# Reshaping a nanobody's interface with an AraC/XylS-type protein

The target was an HTH araC/xylS-type domain-containing protein from Bacillota.

Target sequence: MAQEVLFKYSEKVSQTKNKCYSKTIIFCKNYIYSHLYEDLNREAIAKAVNLNPSYLSVLFKKEVGISMSEYIQQTKINESINLLTFTNTSIHQICSLLNFTDQSYFTKIFRKFTGTTPKDYRERYHL

Starting nanobody, numbered sequentially: QVQLQESGGGLVQAGGSLRLSCAASGNTLTHSARGWYRQAPGKEREFVAAILPSGRTYYADSVKGRFTISRDNAKNTVYLQMNSLKPEDTAVYYCASGRRKYWGQGTQVTVSS

Predicted starting complex, target first:
Amino acid sequence: MAQEVLFKYSEKVSQTKNKCYSKTIIFCKNYIYSHLYEDLNREAIAKAVNLNPSYLSVLFKKEVGISMSEYIQQTKINESINLLTFTNTSIHQICSLLNFTDQSYFTKIFRKFTGTTPKDYRERYHL
Amino acid sequence: QVQLQESGGGLVQAGGSLRLSCAASGNTLTHSARGWYRQAPGKEREFVAAILPSGRTYYADSVKGRFTISRDNAKNTVYLQMNSLKPEDTAVYYCASGRRKYWGQGTQVTVSS
Repeated sequence: MAQEVLFKYSEKVSQTKNKCYSKTIIFCKNYIYSHLYEDLNREAIAKAVNLNPSYLSVLFKKEVGISMSEYIQQTKINESINLLTFTNTSIHQICSLLNFTDQSYFTKIFRKFTGTTPKDYRERYHL
Repeated sequence: QVQLQESGGGLVQAGGSLRLSCAASGNTLTHSARGWYRQAPGKEREFVAAILPSGRTYYADSVKGRFTISRDNAKNTVYLQMNSLKPEDTAVYYCASGRRKYWGQGTQVTVSS
């Protein structure tokens, strides 16, 4: 069950990345990946692509299918899964590195996207 | 499914260098975490290095400063540049893909004194 949810989430992200996006949206997605460990916000992204933030939000949702804020959350959770499975980085450090307000909030969002806690995820899928 | 193929292993003298390659075929893994693990005889498989979709890299303390992981998404290939090799680095090196921990068959690295 957890593996099917994880596979489904990852497949959705992979399919989205394989679609043909406008140059602007490709740049936004790459910018988000490159700055994931920073205070990432719409104003910074809009400035980086020289677009009005409101216009970028509409364009992003139209092409990607979810809001930029939700996409950033999903991307942070996917990064945390990689840290949990590939490295020995502690759950506390992962939460801090990805700029979640606190570990309780991180666990809530992680469960939203994966169906389980970061601790249980690491124990089940670590190796 | 995904198939991973390591190459670039061999025999090298202490202080030498090797570059390992891991090509992926089948389903594309362009936005998946990729990594290297190693297993010496009689020891458990241990983490060596990883590169995440963000581009962020992680290294075991024993190889930090000597090994560099990188990737070429166009070739769906991950590299491990190993410098200043020590006899303790002797092992079978495996590449892995993150989520399902797909593994290659391994490539032998032997560092002679």

All structures and binding effects here are model predictions, so experiments might show something different.

## CDR2 and the end of CDR3

The first step was L52R, at a CDR2 leucine that rested against the target's Glu79, Asn82 and Leu83. The calculation disfavored the swap, and the starting design remained the incumbent. No reliable pose emerged. Although arginine could in principle pair with Glu79, its charge may have been hard to bury beside Leu83.

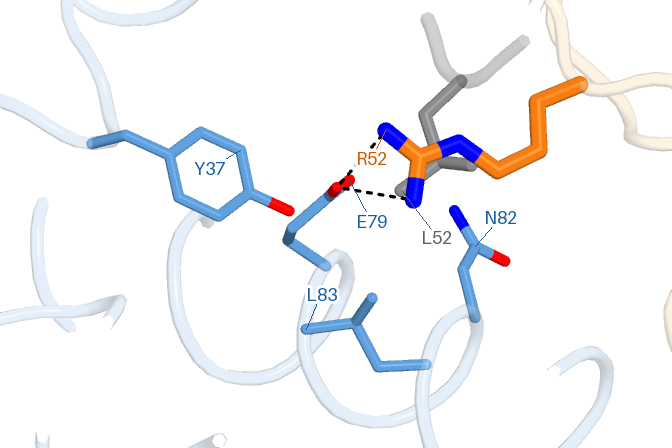
L52R near target Glu79, Asn82 and Leu83, with the old side chain gray, the new one orange and target residues blue. Dashes in these pictures mark polar contacts in a single prediction; the text follows the consensus of the predictions, so the two can differ.

L52F replaced the same leucine with an aromatic ring. Predicted affinity increased, and this design became the incumbent. Phe52 kept the leucine's partners and also reached target Phe86, while binder Ser54 traded its hydrogen bond to target Glu79 for contact with target Tyr33. The broader nonpolar side chain probably covered this helix face more fully.

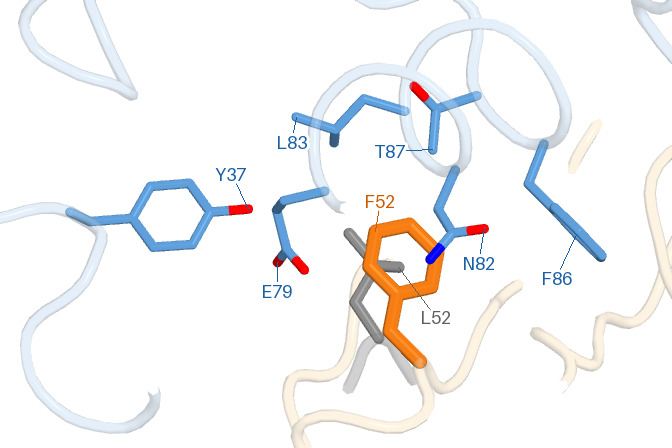
L52F among target Glu79, Asn82, Leu83 and Phe86.

In CDR3, K101L changed a lysine that lay against target Tyr125 and Leu127 and hydrogen-bonded to the backbone of target Arg124. The variant ranked lower and was dropped. Leu101 kept the packing but lost the bond, and the pose shifted. A positively charged side chain may suit this position better than a purely nonpolar one.

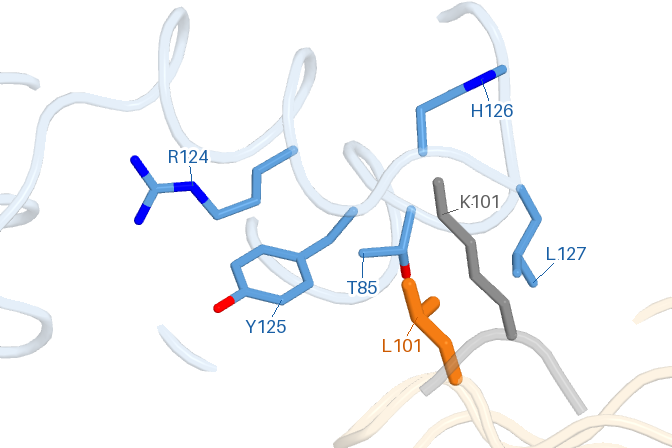
K101L beside target Arg124, Tyr125 and Leu127.

S54T added a methyl group to the CDR2 serine that touched target Tyr33. The swap was predicted to be helpful and was kept. Thr54 packed against both Tyr33 and Glu79 of the target and recovered the hydrogen bond to Glu79. Its branched side chain likely added surface while holding the hydroxyl toward the carboxylate.

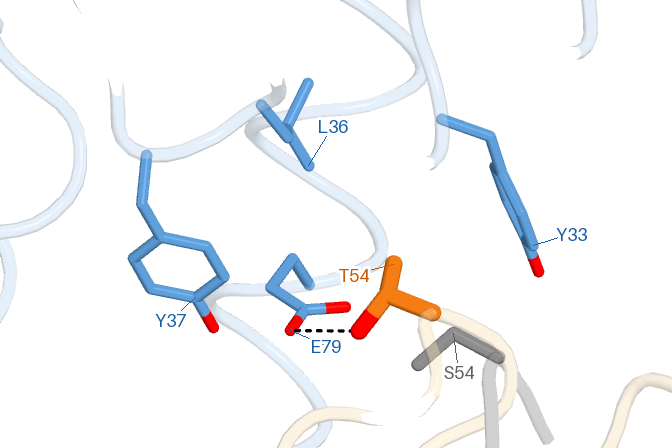
S54T with target Tyr33 and Glu79.

## Around the target's Phe86 and Tyr37

Next came Y58F+G98D+K101R. Binder Tyr58 hydrogen-bonded to target Tyr37 and leaned on Leu83 and Thr87; Gly98 grazed target Phe86; Lys101 met target Tyr125 and Leu127. The calculation favored the trio, which was carried forward. Phe58 kept its packing and now lay against target Tyr37, Asp98 still only grazed Phe86, and Arg101 had no lasting contact. The hydroxyl at position 58 thus seemed dispensable, although no single swap could be credited.

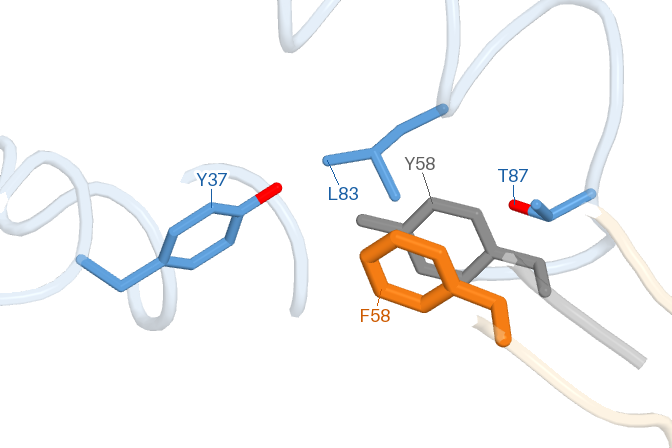
Y58F against target Tyr37, Leu83 and Thr87.

G35D+T54E+R100H involved all three binder loops. Gly35 lightly touched target Phe86, Thr54 engaged target Tyr33 and Glu79, and Arg100 lay along target Tyr125 and Leu127, bonding to the former's backbone. Predicted affinity decreased sharply, so the incumbent stayed. The variant could not be placed with confidence. Burying Asp35 or setting Glu54 beside the acidic Glu79 could each have been costly.

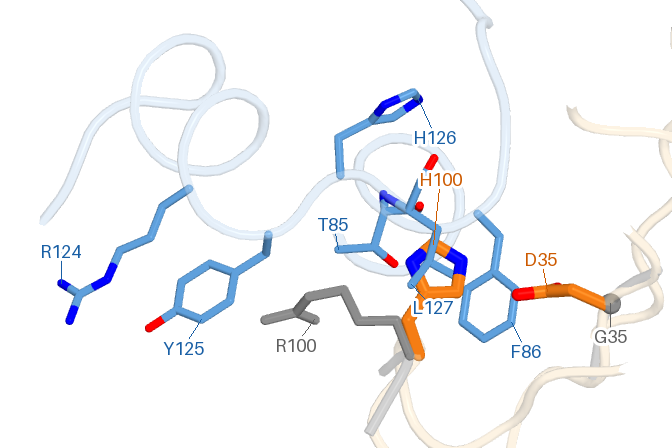
R100H and G35D laid onto the earlier pose, near target Phe86, Tyr125 and Leu127.

R34N+F52Y+R100T altered that same Arg100, along with binder Arg34, which skimmed target Phe86, and Phe52, seated on target Glu79, Asn82, Leu83 and Phe86. The result was expected to be a much weaker binder and was discarded. It had no dependable pose. A hydroxyl forced into the snug site at position 52 was one possible cause among several.

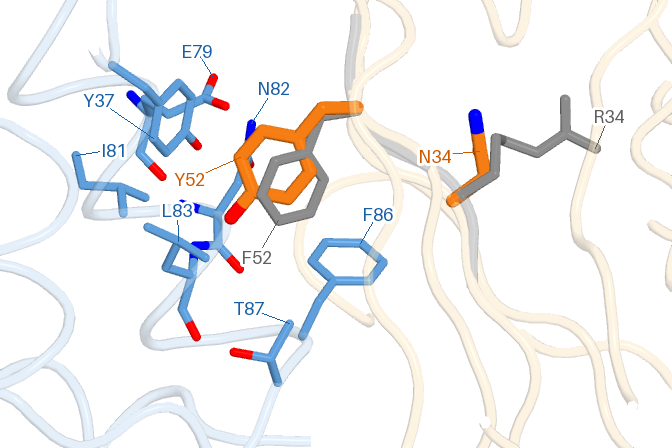
F52Y and R34N overlaid on the earlier pose, with target Glu79, Asn82, Leu83 and Phe86.

A50I+R99W enlarged two binder residues with only glancing contacts: Ala50 with target Phe86 and Thr87, and Arg99 with target Phe86 and Tyr121. The pair ranked far lower and was not kept. No convincing complex formed, perhaps because isoleucine crowded the space around Phe86.

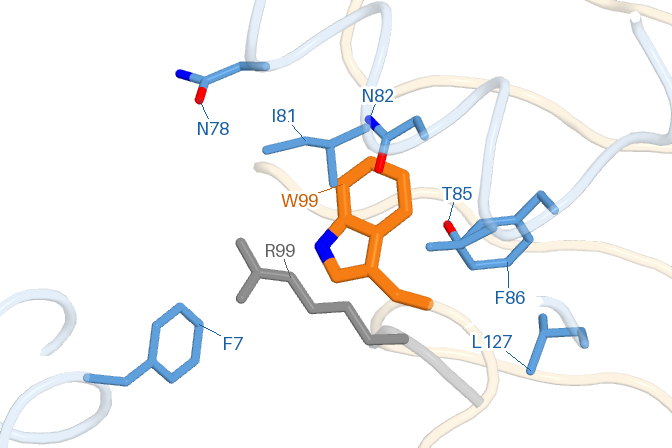
R99W laid onto the earlier pose, near target Asn78, Ile81, Asn82 and Phe86.

The following step made R99W alone, at that lightly engaged arginine. It was predicted to be harmful, though less so than the pair, and was dropped. Trp99 touched target Tyr9, Ser10, Asn78, Ile81 and Asn82, hydrogen-bonding to the last. However, the pose shifted: binder Tyr37 lost its bond to the backbone of target Phe86, and binder Phe58 left target Tyr37. The new contacts apparently came at the expense of more valuable ones.

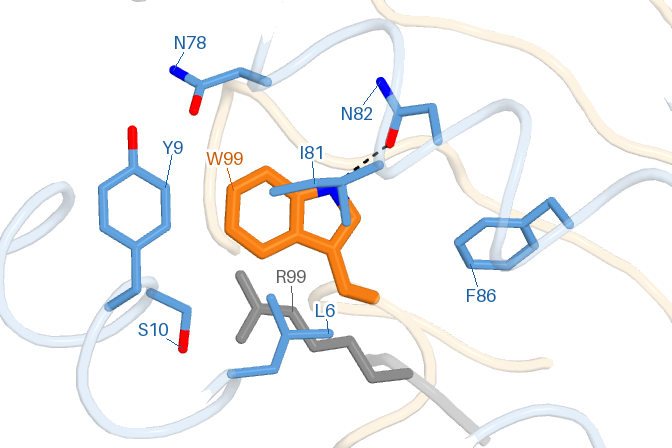
R99W with target Tyr9, Ser10, Asn78, Ile81 and Asn82.

T28D+R56A changed binder Thr28, which had no stable partner, and Arg56, which rested on target Tyr37. This design ranked higher and took over as incumbent. Asp28 stayed off the target, while Ala56 still reached Tyr37. The contacts did not explain the gain, though they suggested that the long arginine was unnecessary.

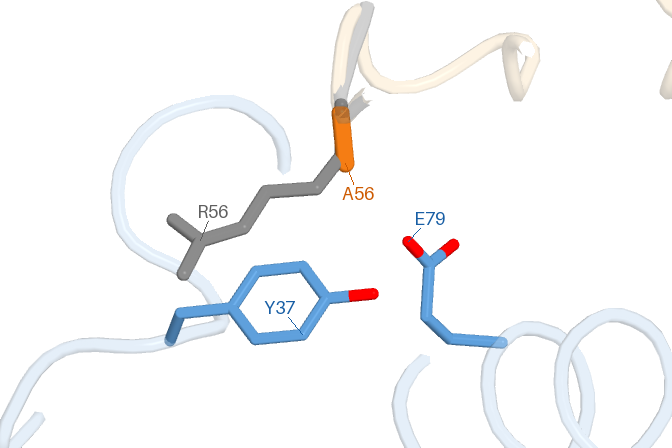
R56A near target Tyr37 and Glu79, with the old binder laid onto the new pose.

## Within CDR3

S97I replaced a binder serine that brushed target Phe86 and Leu127. The calculation strongly disfavored it, and serine stayed. Ile97 brushed only Phe86, and in a shifted pose binder Arg99 bonded to target Tyr121 and binder Arg100 to the backbone of target Thr85. The small, polar serine may have supported a loop shape that mattered more than these added bonds.

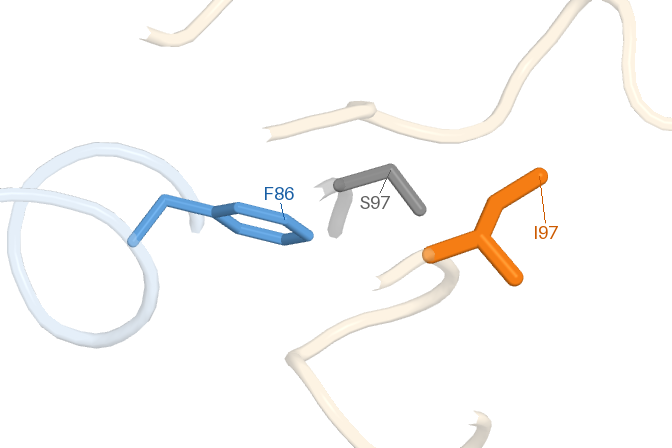
S97I beside target Phe86.

D98I+R100F made two charged binder residues nonpolar. In the incumbent, Asp98 now sat against target Phe86, and Arg100 against target Thr85, Tyr125 and Leu127. Predicted affinity was about unchanged, and neither swap was adopted. The pose was different, with Ile98 on target Asn82 and Phe100 lacking a steady partner, so the tie said little about either residue in the original arrangement.

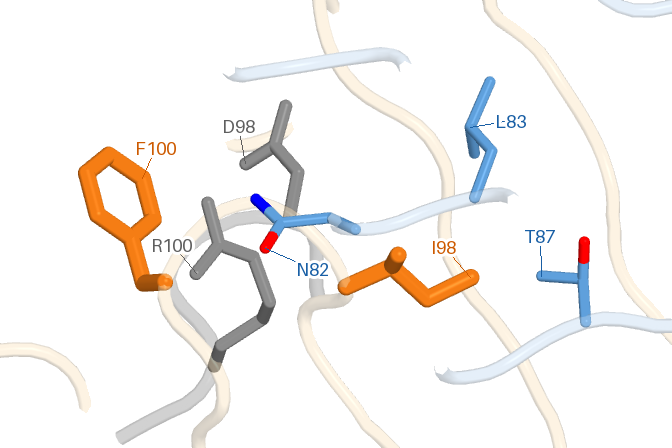
D98I+R100F near target Asn82, Leu83 and Thr87, with the old binder laid onto the new pose.

## CDR1 and its neighboring loops

L29F+T30S changed two CDR1 residues that made no persistent contact. The pair was predicted to be harmless but no improvement, leaving the incumbent in place. Neither new side chain engaged the target, which probably explained the indifference.

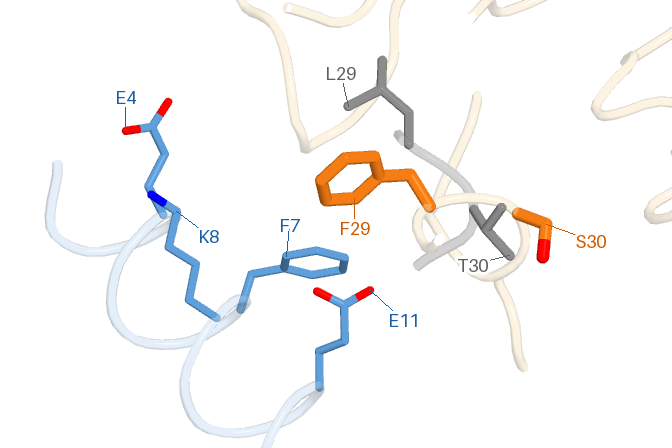
L29F+T30S with target Glu4, Phe7, Lys8 and Glu11.

In T30S+S32Y+R34M, binder Thr30 and Ser32 had no regular partners, and Arg34 skimmed target Phe86. The variant ranked about level and was not retained. Ser30 and Tyr32 remained free, and Met34 skimmed Phe86 as before, suggesting that position 34 did not need a charge.

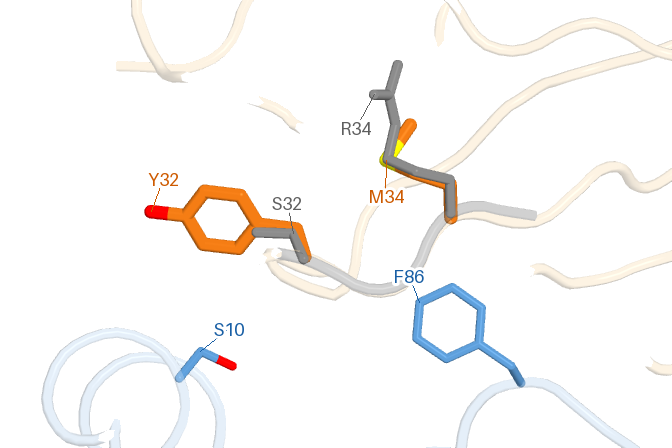
S32Y and R34M near target Ser10 and Phe86, with the old binder laid onto the new pose.

T30S+H31E again changed two binder residues without steady contacts. The calculation showed no clear preference, so the incumbent stood. Glu31 formed a salt bridge with target Lys17, but exposed ion pairs often barely repay the cost of displacing water.

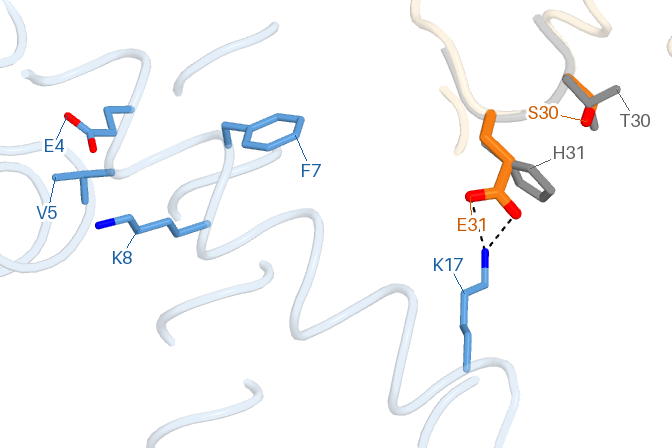
T30S+H31E with target Phe7, Lys8 and Lys17.

D28N+L29D+G35R altered the binder's unengaged Asp28 and Leu29, plus Gly35 at the edge of target Phe86. It was predicted to be very harmful and was set aside. No trustworthy pose was found. Both replacements of Gly35 had now accompanied large losses, hinting at little room for a charged side chain, though neither was tested alone.

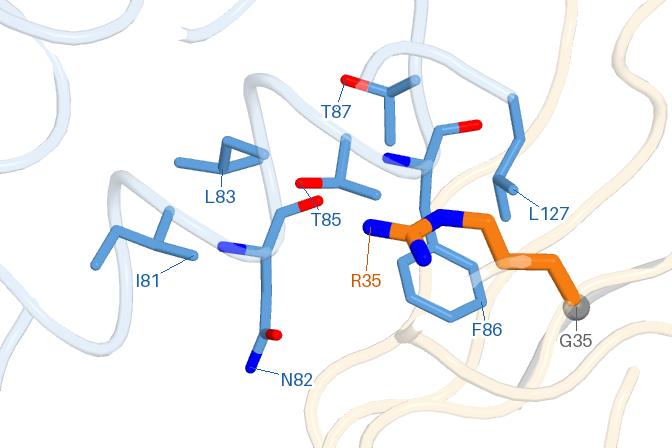
G35R laid onto the earlier pose, near target Asn82, Thr85 and Phe86.

N27T+R34G+S97A changed binder Asn27, which had no lasting contact, Arg34, which skimmed target Phe86, and Ser97, which brushed target Phe86 and Leu127. Predicted affinity decreased greatly, and the incumbent remained. Thr27 stayed free, while Gly34 and Ala97 only grazed Phe86. As with S97I, binder Arg99 bonded to target Tyr121, here also meeting Thr85 and Tyr125. Losing the serine hydroxyl, or loosening the backbone with glycine, may have disturbed the loops.

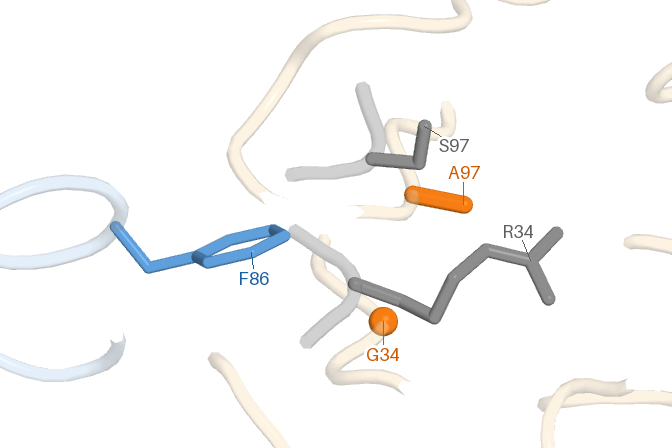
S97A and R34G around target Phe86.

F52Y+A56Q changed binder Phe52, on target Glu79, Asn82, Leu83 and Phe86, and Ala56, on target Tyr37. The design ranked far lower and was rejected. It could not be reliably positioned. Since position 56 had earlier accommodated arginine, suspicion fell on the Tyr52 hydroxyl, now shared by two large losses but never isolated.

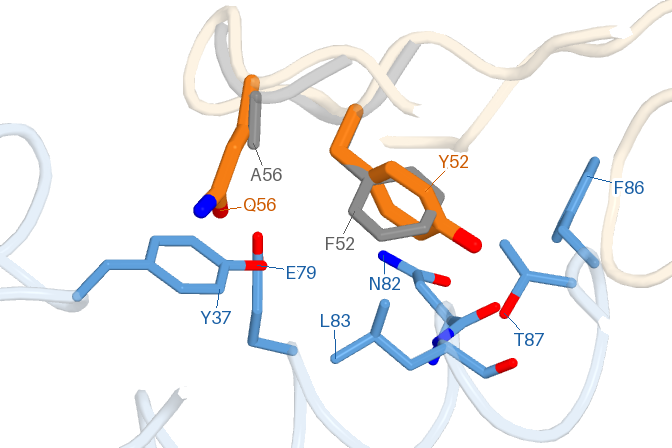
F52Y+A56Q overlaid on the earlier pose, with target Tyr37, Glu79, Leu83 and Phe86.

H31E by itself replaced the binder's unengaged histidine. The variant was expected to bind about as well as the incumbent and was not adopted. The salt bridge to target Lys17 reappeared, again probably too exposed to add much.

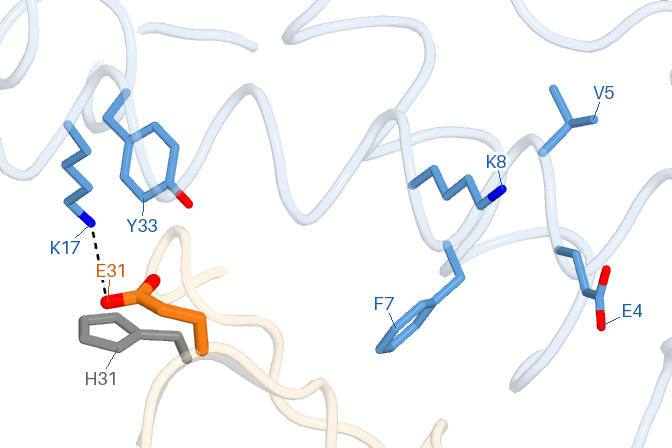
H31E with target Lys17 and Tyr33.

## The whole interface

The best design carried T28D+L52F+S54T+R56A+Y58F+G98D+K101R. It had a confidently modelled interface and was expected to be a far stronger binder than the starting nanobody.

Final sequence: QVQLQESGGGLVQAGGSLRLSCAASGNDLTHSARGWYRQAPGKEREFVAAIFPTGATFYADSVKGRFTISRDNAKNTVYLQMNSLKPEDTAVYYCASDRRRYWGQGTQVTVSS

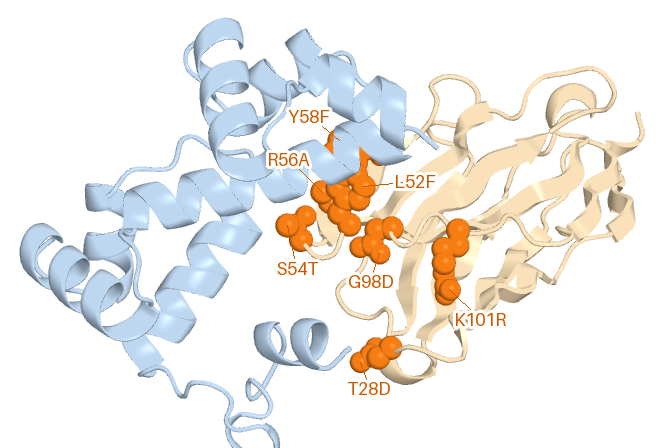
The final complex, with the target pale blue, the binder pale orange and side chains that differ from the start as orange spheres.

The predictions favored a binder that enclosed target Phe86 with small residues (Ala33, Ala50) and aromatic ones (Tyr37, Phe47, Phe52), with binder Tyr37 also bonding to its backbone. The clearest individual preferences were phenylalanine at position 52 and threonine at 54, the latter bonded to target Glu79. Binder Ala56 and Phe58 covered target Tyr37, and binder Asp98 met Phe86, although these arrived only in combinations. Binder Arg100 and Trp103 lay against the target's end at Leu127.

The calculations argued against arginine at binder position 52, isoleucine at 97, tryptophan at 99 and leucine at 101. Less directly, they favored keeping Gly35 and Ala50 small and avoiding tyrosine at 52. Several swaps at positions 29 to 32 made little difference, even with a new salt bridge. Overall, the predictions rewarded a close fit around target Phe86 and its helix more than extra contacts at the rim.